Student: A lone tyrosine is the only aromatic residue at this mostly helical site on a phage tail protein from Pseudomonadota. I have an 89-residue minibinder for it.

The target is: MSAMLRIQDGTAVEVVEMPSGVAPEALYTPEFRATLVPKGGAEVGYVLDDKGKLIPPPEPEAGPAPVVDVTRAQAKIALHRAGYLDQVKVLVEEEGGEVAIWFAEANMWQRANPHVETLGAALGLSAAQIDDLFRLAAQIQA

The starting binder is: MSSNYPSISDEEMEKIAGPESVKRLKRTAERFLKASFENGFSEDQTFTMASNFLKVLPRRSPSLKKLEPYADRIANYYFNLEKKKLEKQ

Predicted structure:
């Protein structure tokens, strides 16, 4: 048994074990074999550098604060400060149903809630802009 | 109204979606546009927001789904109507 790493888009994505006594040509297409490199001391998650060597992935940069769920009051005040609250009220009133109940009654607004994506799309906001609004909301004492 | 910019009239929308659906859409569009102008968004931002809203709203209201292909034209129509109202104040 010898261990190989399958490379996809410059990243090692899985370990492929090679049985003893069987040529790789008997098991795999040339296209698949071309994606394999010897594992050695590398691991899944390693990336190819510009010289073809597998190195650990870059350490993630310290990014923006994580997006957390916020209270209804925090969310609505953030929308008000950004100038969107009146427009959101129009949208919610027009749609009615579950989104209207959620807008009025939900104690916490969760970033992953489908209604958040719907309202963001209607306002033309990117996912990053929605994330920033949640970060703003999390800073509001309400 | 600019003759060079695509638009669509109330009458044309009524033929597509019916008069009650258009009456509801008009009220909603006017309120959305008024809020956007009052909250200090630029004309370009306001038009873009109205266009996005009108692409989403028909998908959420089956009675208005037939108007979805016309969202930019509808936005242009109501944007210019609301702009003219504000210029007269």
């Amino acid at each position: 048994m010898s261990a190989m790493l399958r490379i996809q888009d410059g990243t090692a994505v899985e370990v492929v074990e090679m049985p003893s006594g069987v040529a790789p040509e008997a098991l795999y297409t040339p296209e698949f074999r071309a994606t394999l490199v010897p594992k050695g001391g590398a691991e899944v998650g390693y990336v190819l550098d510009d010289k073809g060597k597998l190195i650990p992935p870059p350490e993630p940069e310290a990014g923006p604060a994580p997006v957390v769920d916020v209270t209804r009051a925090q969310a609505k005040i953030a929308l008000h400060r950004a100038g969107y609250l009146d427009q959101v009220k129009v949208l919610v009133e027009e749609e009615g149903g579950e989104v209207a109940i959620w807008f009025a009654e939900a104690n916490m607004w969760q970033r992953a809630n489908p209604h958040v994506e719907t309202l963001g799309a209607a306002l033309g906001l990117s996912a990053a802009q929605i994330d920033d609004l949640f970060r703003l909301a999390a800073q509001i004492q309400a | 109204m600019s003759s060079n910019y695509p638009s669509i009239s109330d009458e044309e929308m009524e033929k597509i979606a019916g008069p009650e659906s258009v009456k509801r859409l008009k009220r909603t569009a006017e309120r959305f546009l008024k809020a956007s102008f009052e909250n200090g968004f630029s004309e370009d931002q306001t038009f873009t927001m109205a266009s996005n809203f009108l692409k989403v709203l028909p998908r959420r209201s089956p009675s208005l789904k037939k108007l979805e292909p016309y969202a930019d034209r509808i936005a242009n129509y109501y944007f210019n109507l609301e702009k003219k109202k504000l210029e007269k104040q």

How do they meet?

Tutor: That tyrosine, the target's Y84, lies against the binder's F41 and M49. The binder's second and third helices cover the target's Q87, V90, L91 and A121 to L123, while its R24, R31 and R60 pair with the target's E94, E93 and E95, respectively. These structures and binding effects, however plausible, are computed rather than measured. Each mutant is compared with the template, the best design so far.

Student: What's the predicted binding outcome of P6A with T48N?

Tutor: An improvement, and this mutant becomes the template. Neither position touches the target steadily before or after, and the binder's R24 and L57 even lose some packing against the target's E94. The contacts don't explain the gain.

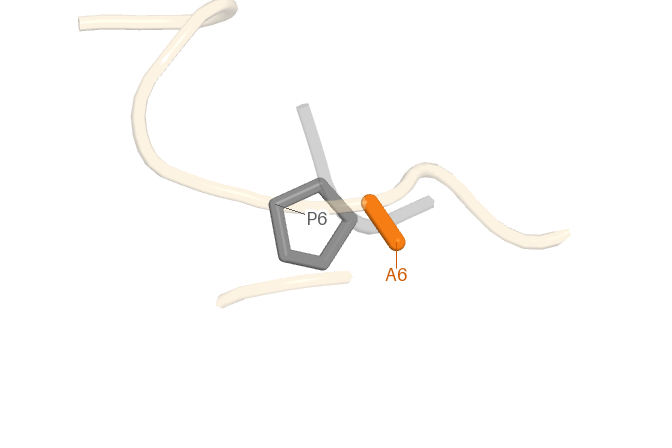
P6A is shown with the old side chain gray and the new one orange; target residues would be blue, but none is close enough to be drawn. Throughout, dashed lines are the polar contacts of just the one model drawn; the text counts only contacts that most of the models share.

Student: Assume F41M and R60M are introduced. Is binding predicted to drop?

Tutor: Yes, sharply. In the binder's loop, F41 covers the target's G83 and Y84, whereas methionine keeps only Y84. On helix 3, M60 touches the target's E95 and T118 but cannot form arginine's salt bridge to E95. Either loss could matter.

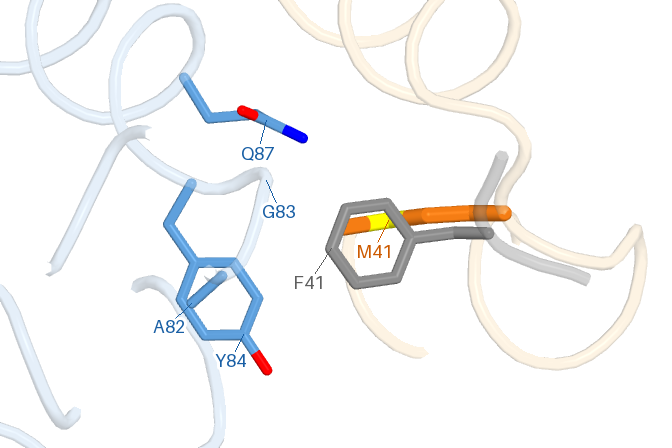
F41M is shown with the target's A82, G83, Y84 and Q87.

Student: Is the mutant with A35I, N52H and L57H worth synthesizing for tighter binding?

Tutor: No, it is predicted to bind far worse. I35 meets the target's D86 and Q87 as alanine does, H52 stays against its G124, and H57 gives up a marginal touch on its E94. However, the binder's N39 loses its hydrogen bond to the target's Q87 and its packing against G83. Branched isoleucine may crowd that region, though none of the mutations is tested alone.

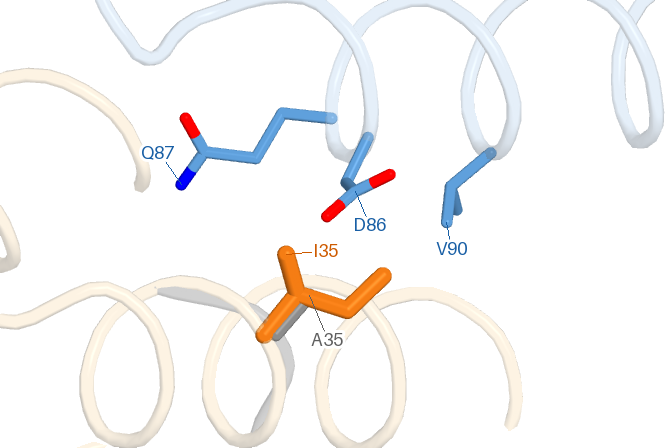
A35I is shown with the target's D86, Q87 and V90, the old binder laid onto the new pose.

Student: What would you expect from F32Y, N52K and R60N?

Tutor: Expect weaker binding. The binder's F32 rests on the target's Q87, L91 and L123. Tyrosine adds V90 and a hydrogen bond to the backbone of A122, and K52 also reaches A122. But the short N60 loses the target's E95 entirely, which may outweigh those additions.

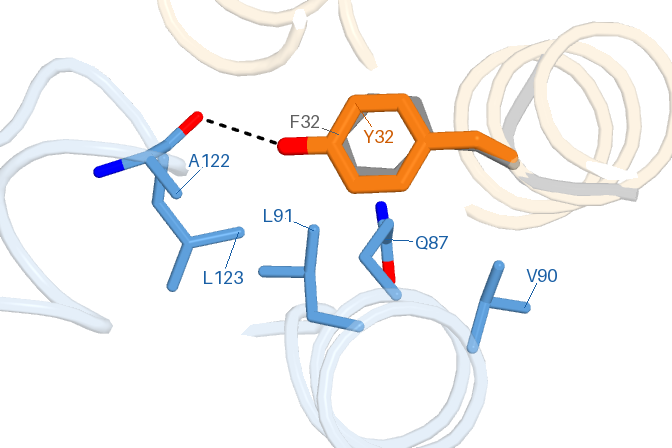
F32Y is shown with the target's Q87, V90, L91, A122 and L123.

Student: What's the predicted outcome of N39E with V56N?

Tutor: A reduction. In the template, the binder's N39 hydrogen-bonds to the target's D86, Q87 and G83 backbone. Glutamate loses those bonds and brings a negative charge close to D86. N56 gains a hydrogen bond to the target's A121 backbone, but places a polar group against A121 and A122, where valine offers a nonpolar surface. Both changes could carry a cost.

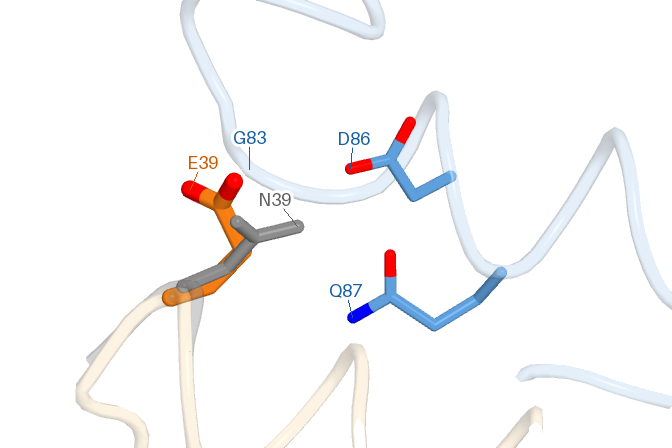
N39E is shown with the target's G83, D86 and Q87.

Student: Suppose T28Y, F41I and M49N go in. Is binding predicted to fall?

Tutor: Yes, greatly, and the mutant cannot be placed reliably on the target. In the template, T28 hydrogen-bonds to the target's E94, while F41 and M49 lie against its Y84. Disturbing both patches may be too much, but there are no trustworthy new contacts to judge by.

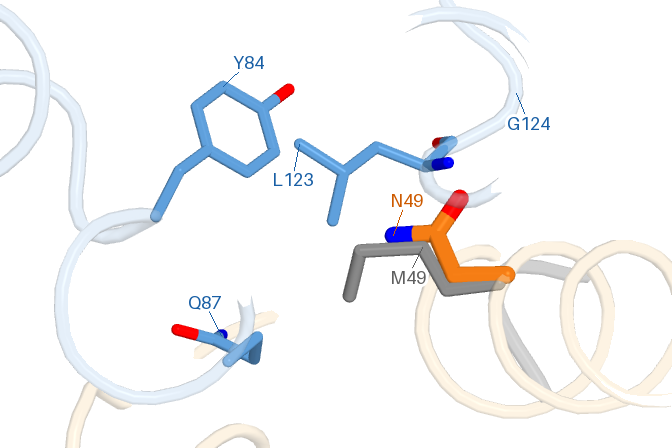
M49N is shown with the target's Y84, Q87, L123 and G124, the mutant laid onto the earlier design's pose.

Student: Would F32L with N39S be worth making?

Tutor: No, it is predicted to bind worse. Leucine keeps the target's Q87 and L91 but misses L123. Serine keeps the backbone hydrogen bond to the target's G83 but loses D86 and Q87, and the binder's S36 also stops bonding to Q87. The smaller side chains probably fill this region less well.

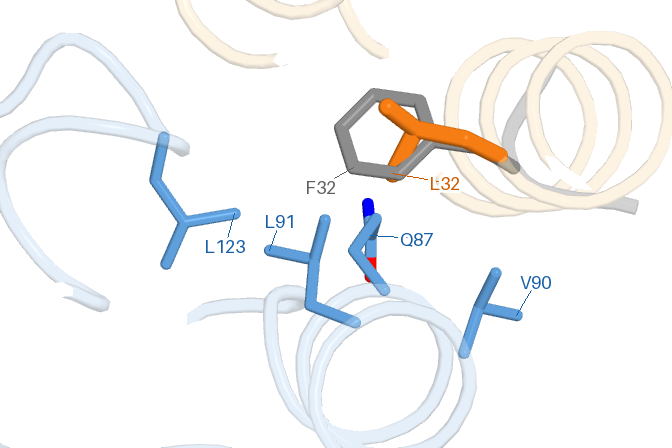
F32L is shown with the target's Q87, V90, L91 and L123.

Student: What should I expect from N39E with F41K?

Tutor: Much weaker predicted binding. E39 again sits near the target's like-charged D86, and the binder's S36 loses its bond to Q87. K41 still touches the target's Y84 and hydrogen-bonds to the backbone of A82 and G83, but those bonds apparently don't make up for the missing ring and the repulsion.

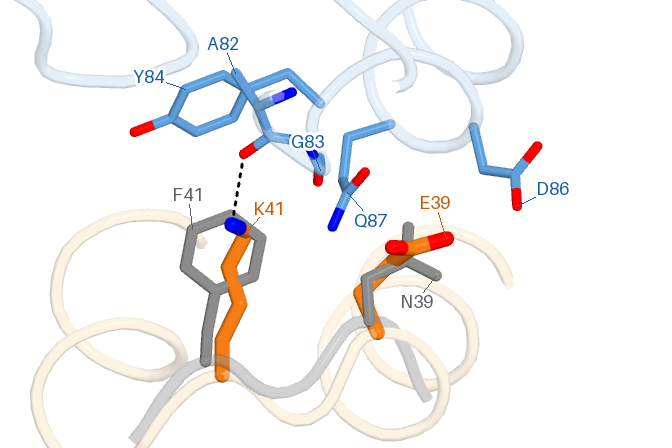
F41K and N39E are shown with the target's A82, G83, Y84, D86 and Q87.

Student: What's the computed outcome of R31Q with F41Y?

Tutor: A large reduction, with no dependable binding arrangement. The template's R31 lies across the target's V90 and pairs with E93, a salt bridge that neutral glutamine cannot make. Tyrosine adds a hydroxyl to the ring that covers the target's G83 and Y84. I can't tell which change matters more.

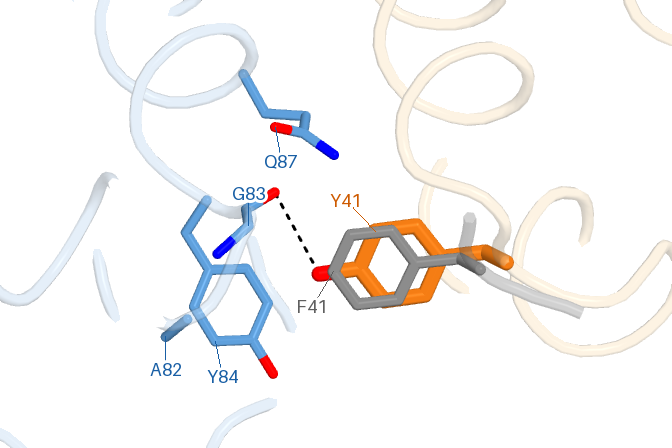
F41Y is shown with the target's A82, G83, Y84 and Q87.

Student: Assume N39Q, P58F and K88S are introduced. Is binding predicted to drop?

Tutor: No, it's predicted to rise, and this is the new template. Q39 stays against the target's G83 without asparagine's hydrogen bonds, so those are evidently dispensable here. Binder positions 58 and 88 have no steady target contact before or after. Elsewhere, the binder's R24, M49 and F53 gain packing against the target's E94, Q87 and V90, respectively, while F32 loses L91. Removing a proline may steady helix 3, but no single mutation can be credited.

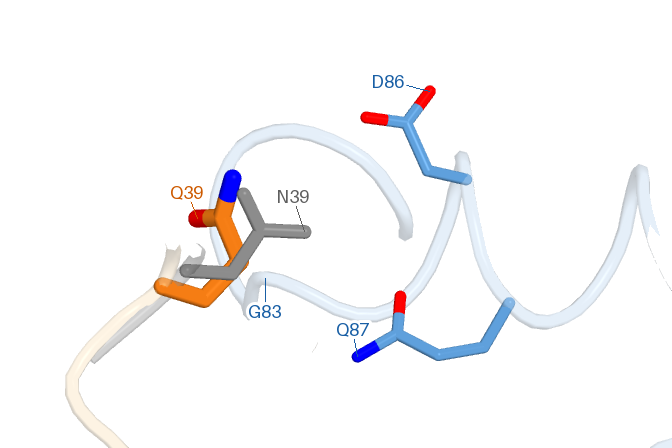
N39Q is shown with the target's G83, D86 and Q87.

Student: Is A35N with V56F worth synthesizing?

Tutor: No, its predicted binding is far worse. N35 touches the target's D86 instead of Q87. F56 leaves the target's A121 and spreads over L91, E95, T118 and A122, and the binder shifts. Both side chains are larger than before, so they may be forcing it out of a close fit.

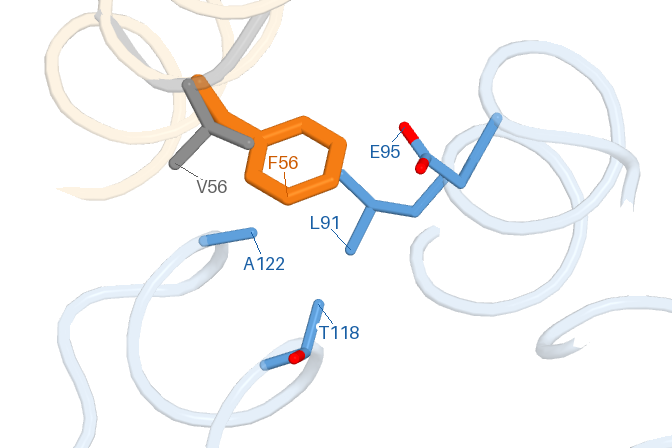
V56F is shown with the target's L91, E95, T118 and A122, the old binder laid onto the new pose.

Student: What would you expect if F32W and R60H were applied?

Tutor: Expect roughly unchanged binding, so the template stays. Tryptophan keeps the target's Q87 and L123 and adds V90 and A122, while the binder's F53 loses V90. H60 gives up the target's T118 and replaces the salt bridge to E95 with a hydrogen bond. Both may be tolerated, or their effects may cancel.

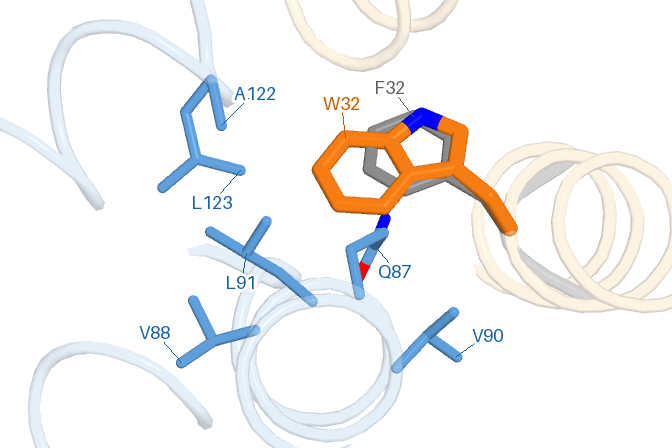
F32W is shown with the target's Q87, V88, V90, L91, A122 and L123.

Student: And the predicted outcome of F41K with R60H?

Tutor: A reduction. H60 again hydrogen-bonds to the target's E95. K41 touches the target's G83 and Y84 and bonds to the A82 backbone, while the binder's F32 loses L123. Since R60H also appears in a neutral mutant, suspicion falls on lysine, a charged, flexible substitute for a flat ring.

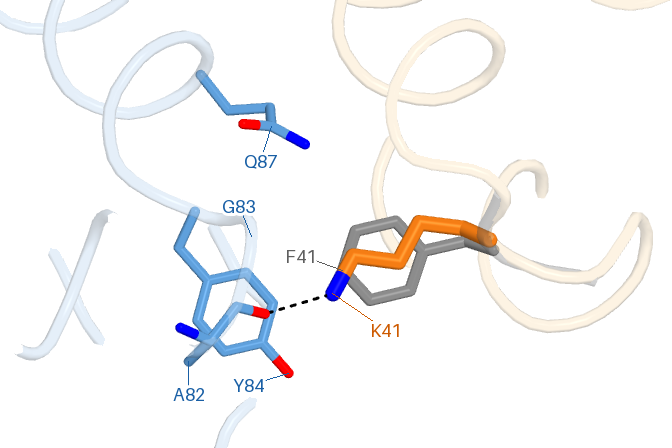
F41K is shown with the target's A82, G83, Y84 and Q87.

Student: Suppose N48S accompanies R60H. Is binding predicted to weaken?

Tutor: No, it's predicted to stay level, and the template is kept. N48 only grazes the target's G124, and serine has no steady contact. H60 once more trades the salt bridge for a hydrogen bond to the target's E95, which suggests that this polar contact can serve about as well.

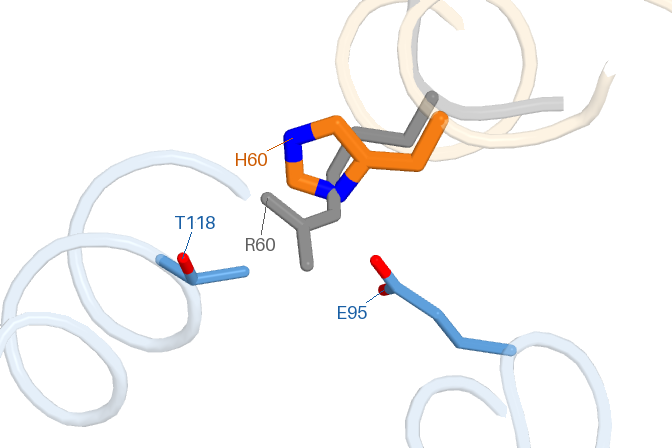
R60H is shown with the target's E95 and T118.

Student: Is the mutant with R24Q, M49A and V56L worth making?

Tutor: No, it is predicted to bind far worse, and its placement is uncertain. Q24 cannot form arginine's salt bridge to the target's E94. Alanine removes most of the side chain lying on the target's Y84 and Q87, and leucine adds bulk where valine meets its A121 and A122. Any of these could contribute.

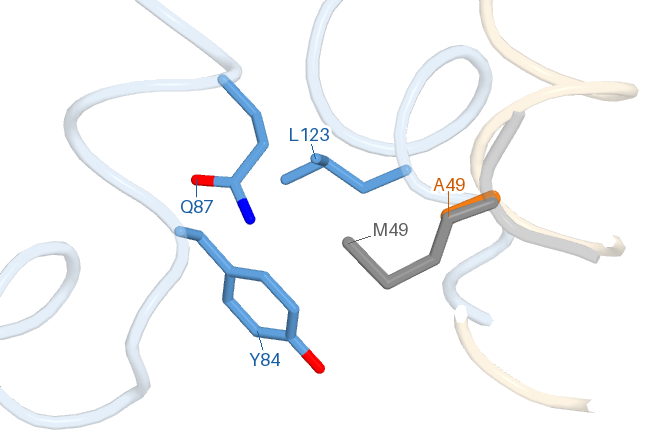
M49A is shown with the target's Y84, Q87 and L123, the mutant laid onto the earlier design's pose.

Student: What would you expect from R24Y with Q39H?

Tutor: Expect much weaker binding. Y24 hydrogen-bonds to the target's E94 in place of the salt bridge, and H39 keeps the target's G83 while bonding to the A82 backbone. The binder shifts, its T28 loses the bond to E94, and its V56 leaves the target's A121. The new bonds seem to come at the expense of the overall fit.

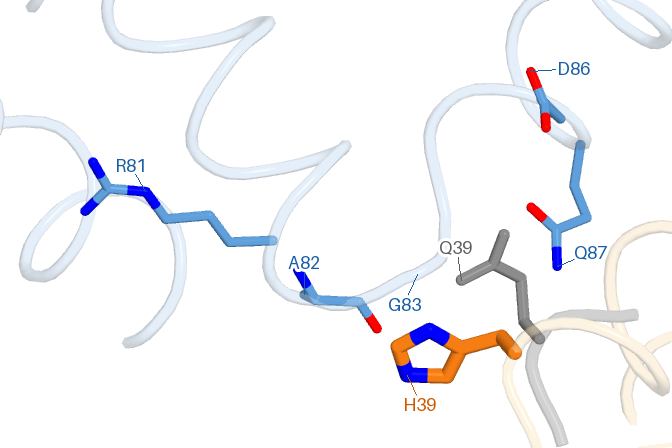
Q39H is shown with the target's R81, A82, G83, D86 and Q87.

Student: What's the predicted outcome of F41K, V56Y and R60H together?

Tutor: A large reduction. K41 makes the same contacts as in the F41K and R60H mutant, but Y56 reaches beyond the target's A121 and A122 to L91, the binder shifts, and H60 loses the target's E95. That pair alone fares less badly, so V56Y appears to add harm, probably through its bulk.

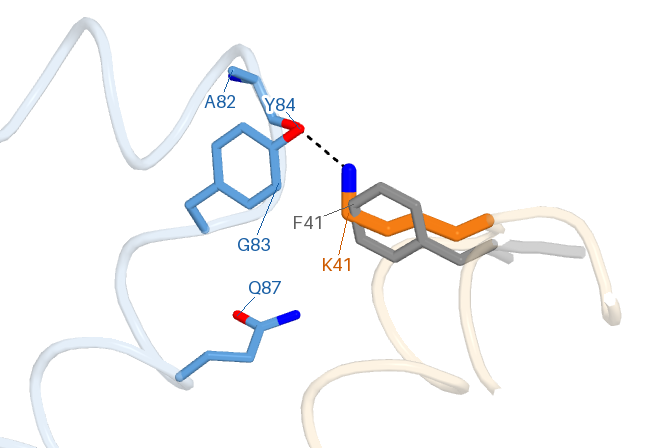
F41K is shown with the target's A82, G83, Y84 and Q87.

Student: Which design comes out best overall?

Tutor: The one carrying P6A, T48N, N39Q, P58F and K88S. It is predicted to bind far better than the start, with a confidently modelled interface.

Its sequence is: MSSNYASISDEEMEKIAGPESVKRLKRTAERFLKASFEQGFSEDQTFNMASNFLKVLFRRSPSLKKLEPYADRIANYYFNLEKKKLESQ

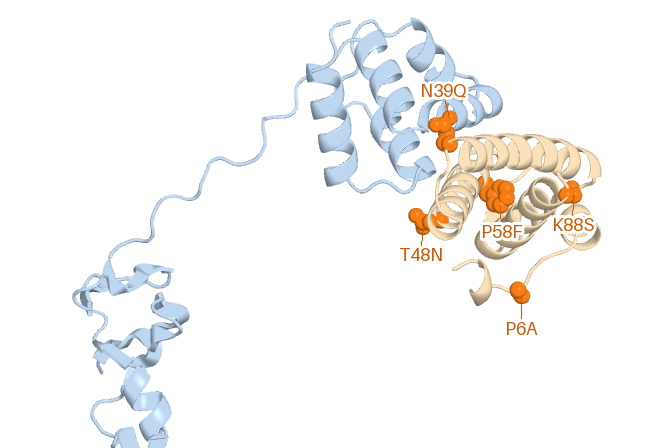
The final complex is shown with the target pale blue, the binder pale orange and the side chains that differ from the start as orange spheres.

Student: So what does this target want from a binder?

Tutor: The predictions favor phenylalanine at binder position 41 and methionine at 49 against the target's Y84. Every mutant replacing either fares worse, though always with other mutations present. They favor an aromatic ring at 32, with tryptophan apparently tolerated, and the best design keeps F53 against the target's V90 and L91. Small nonpolar side chains, A35 and V56, seem to suit the close approaches to the target's Q87, A121 and A122.

Toward the target's glutamates, they favor keeping the binder's R24 and T28 for E94, R31 for E93, and arginine or histidine at 60 for E95. The best design also has S36 bonding to the target's Q87 and a neutral Q39 against its G83. They disfavor negative charge near the target's D86, extra bulk at binder positions 35 and 56, and giving up the ring at 41 for backbone hydrogen bonds.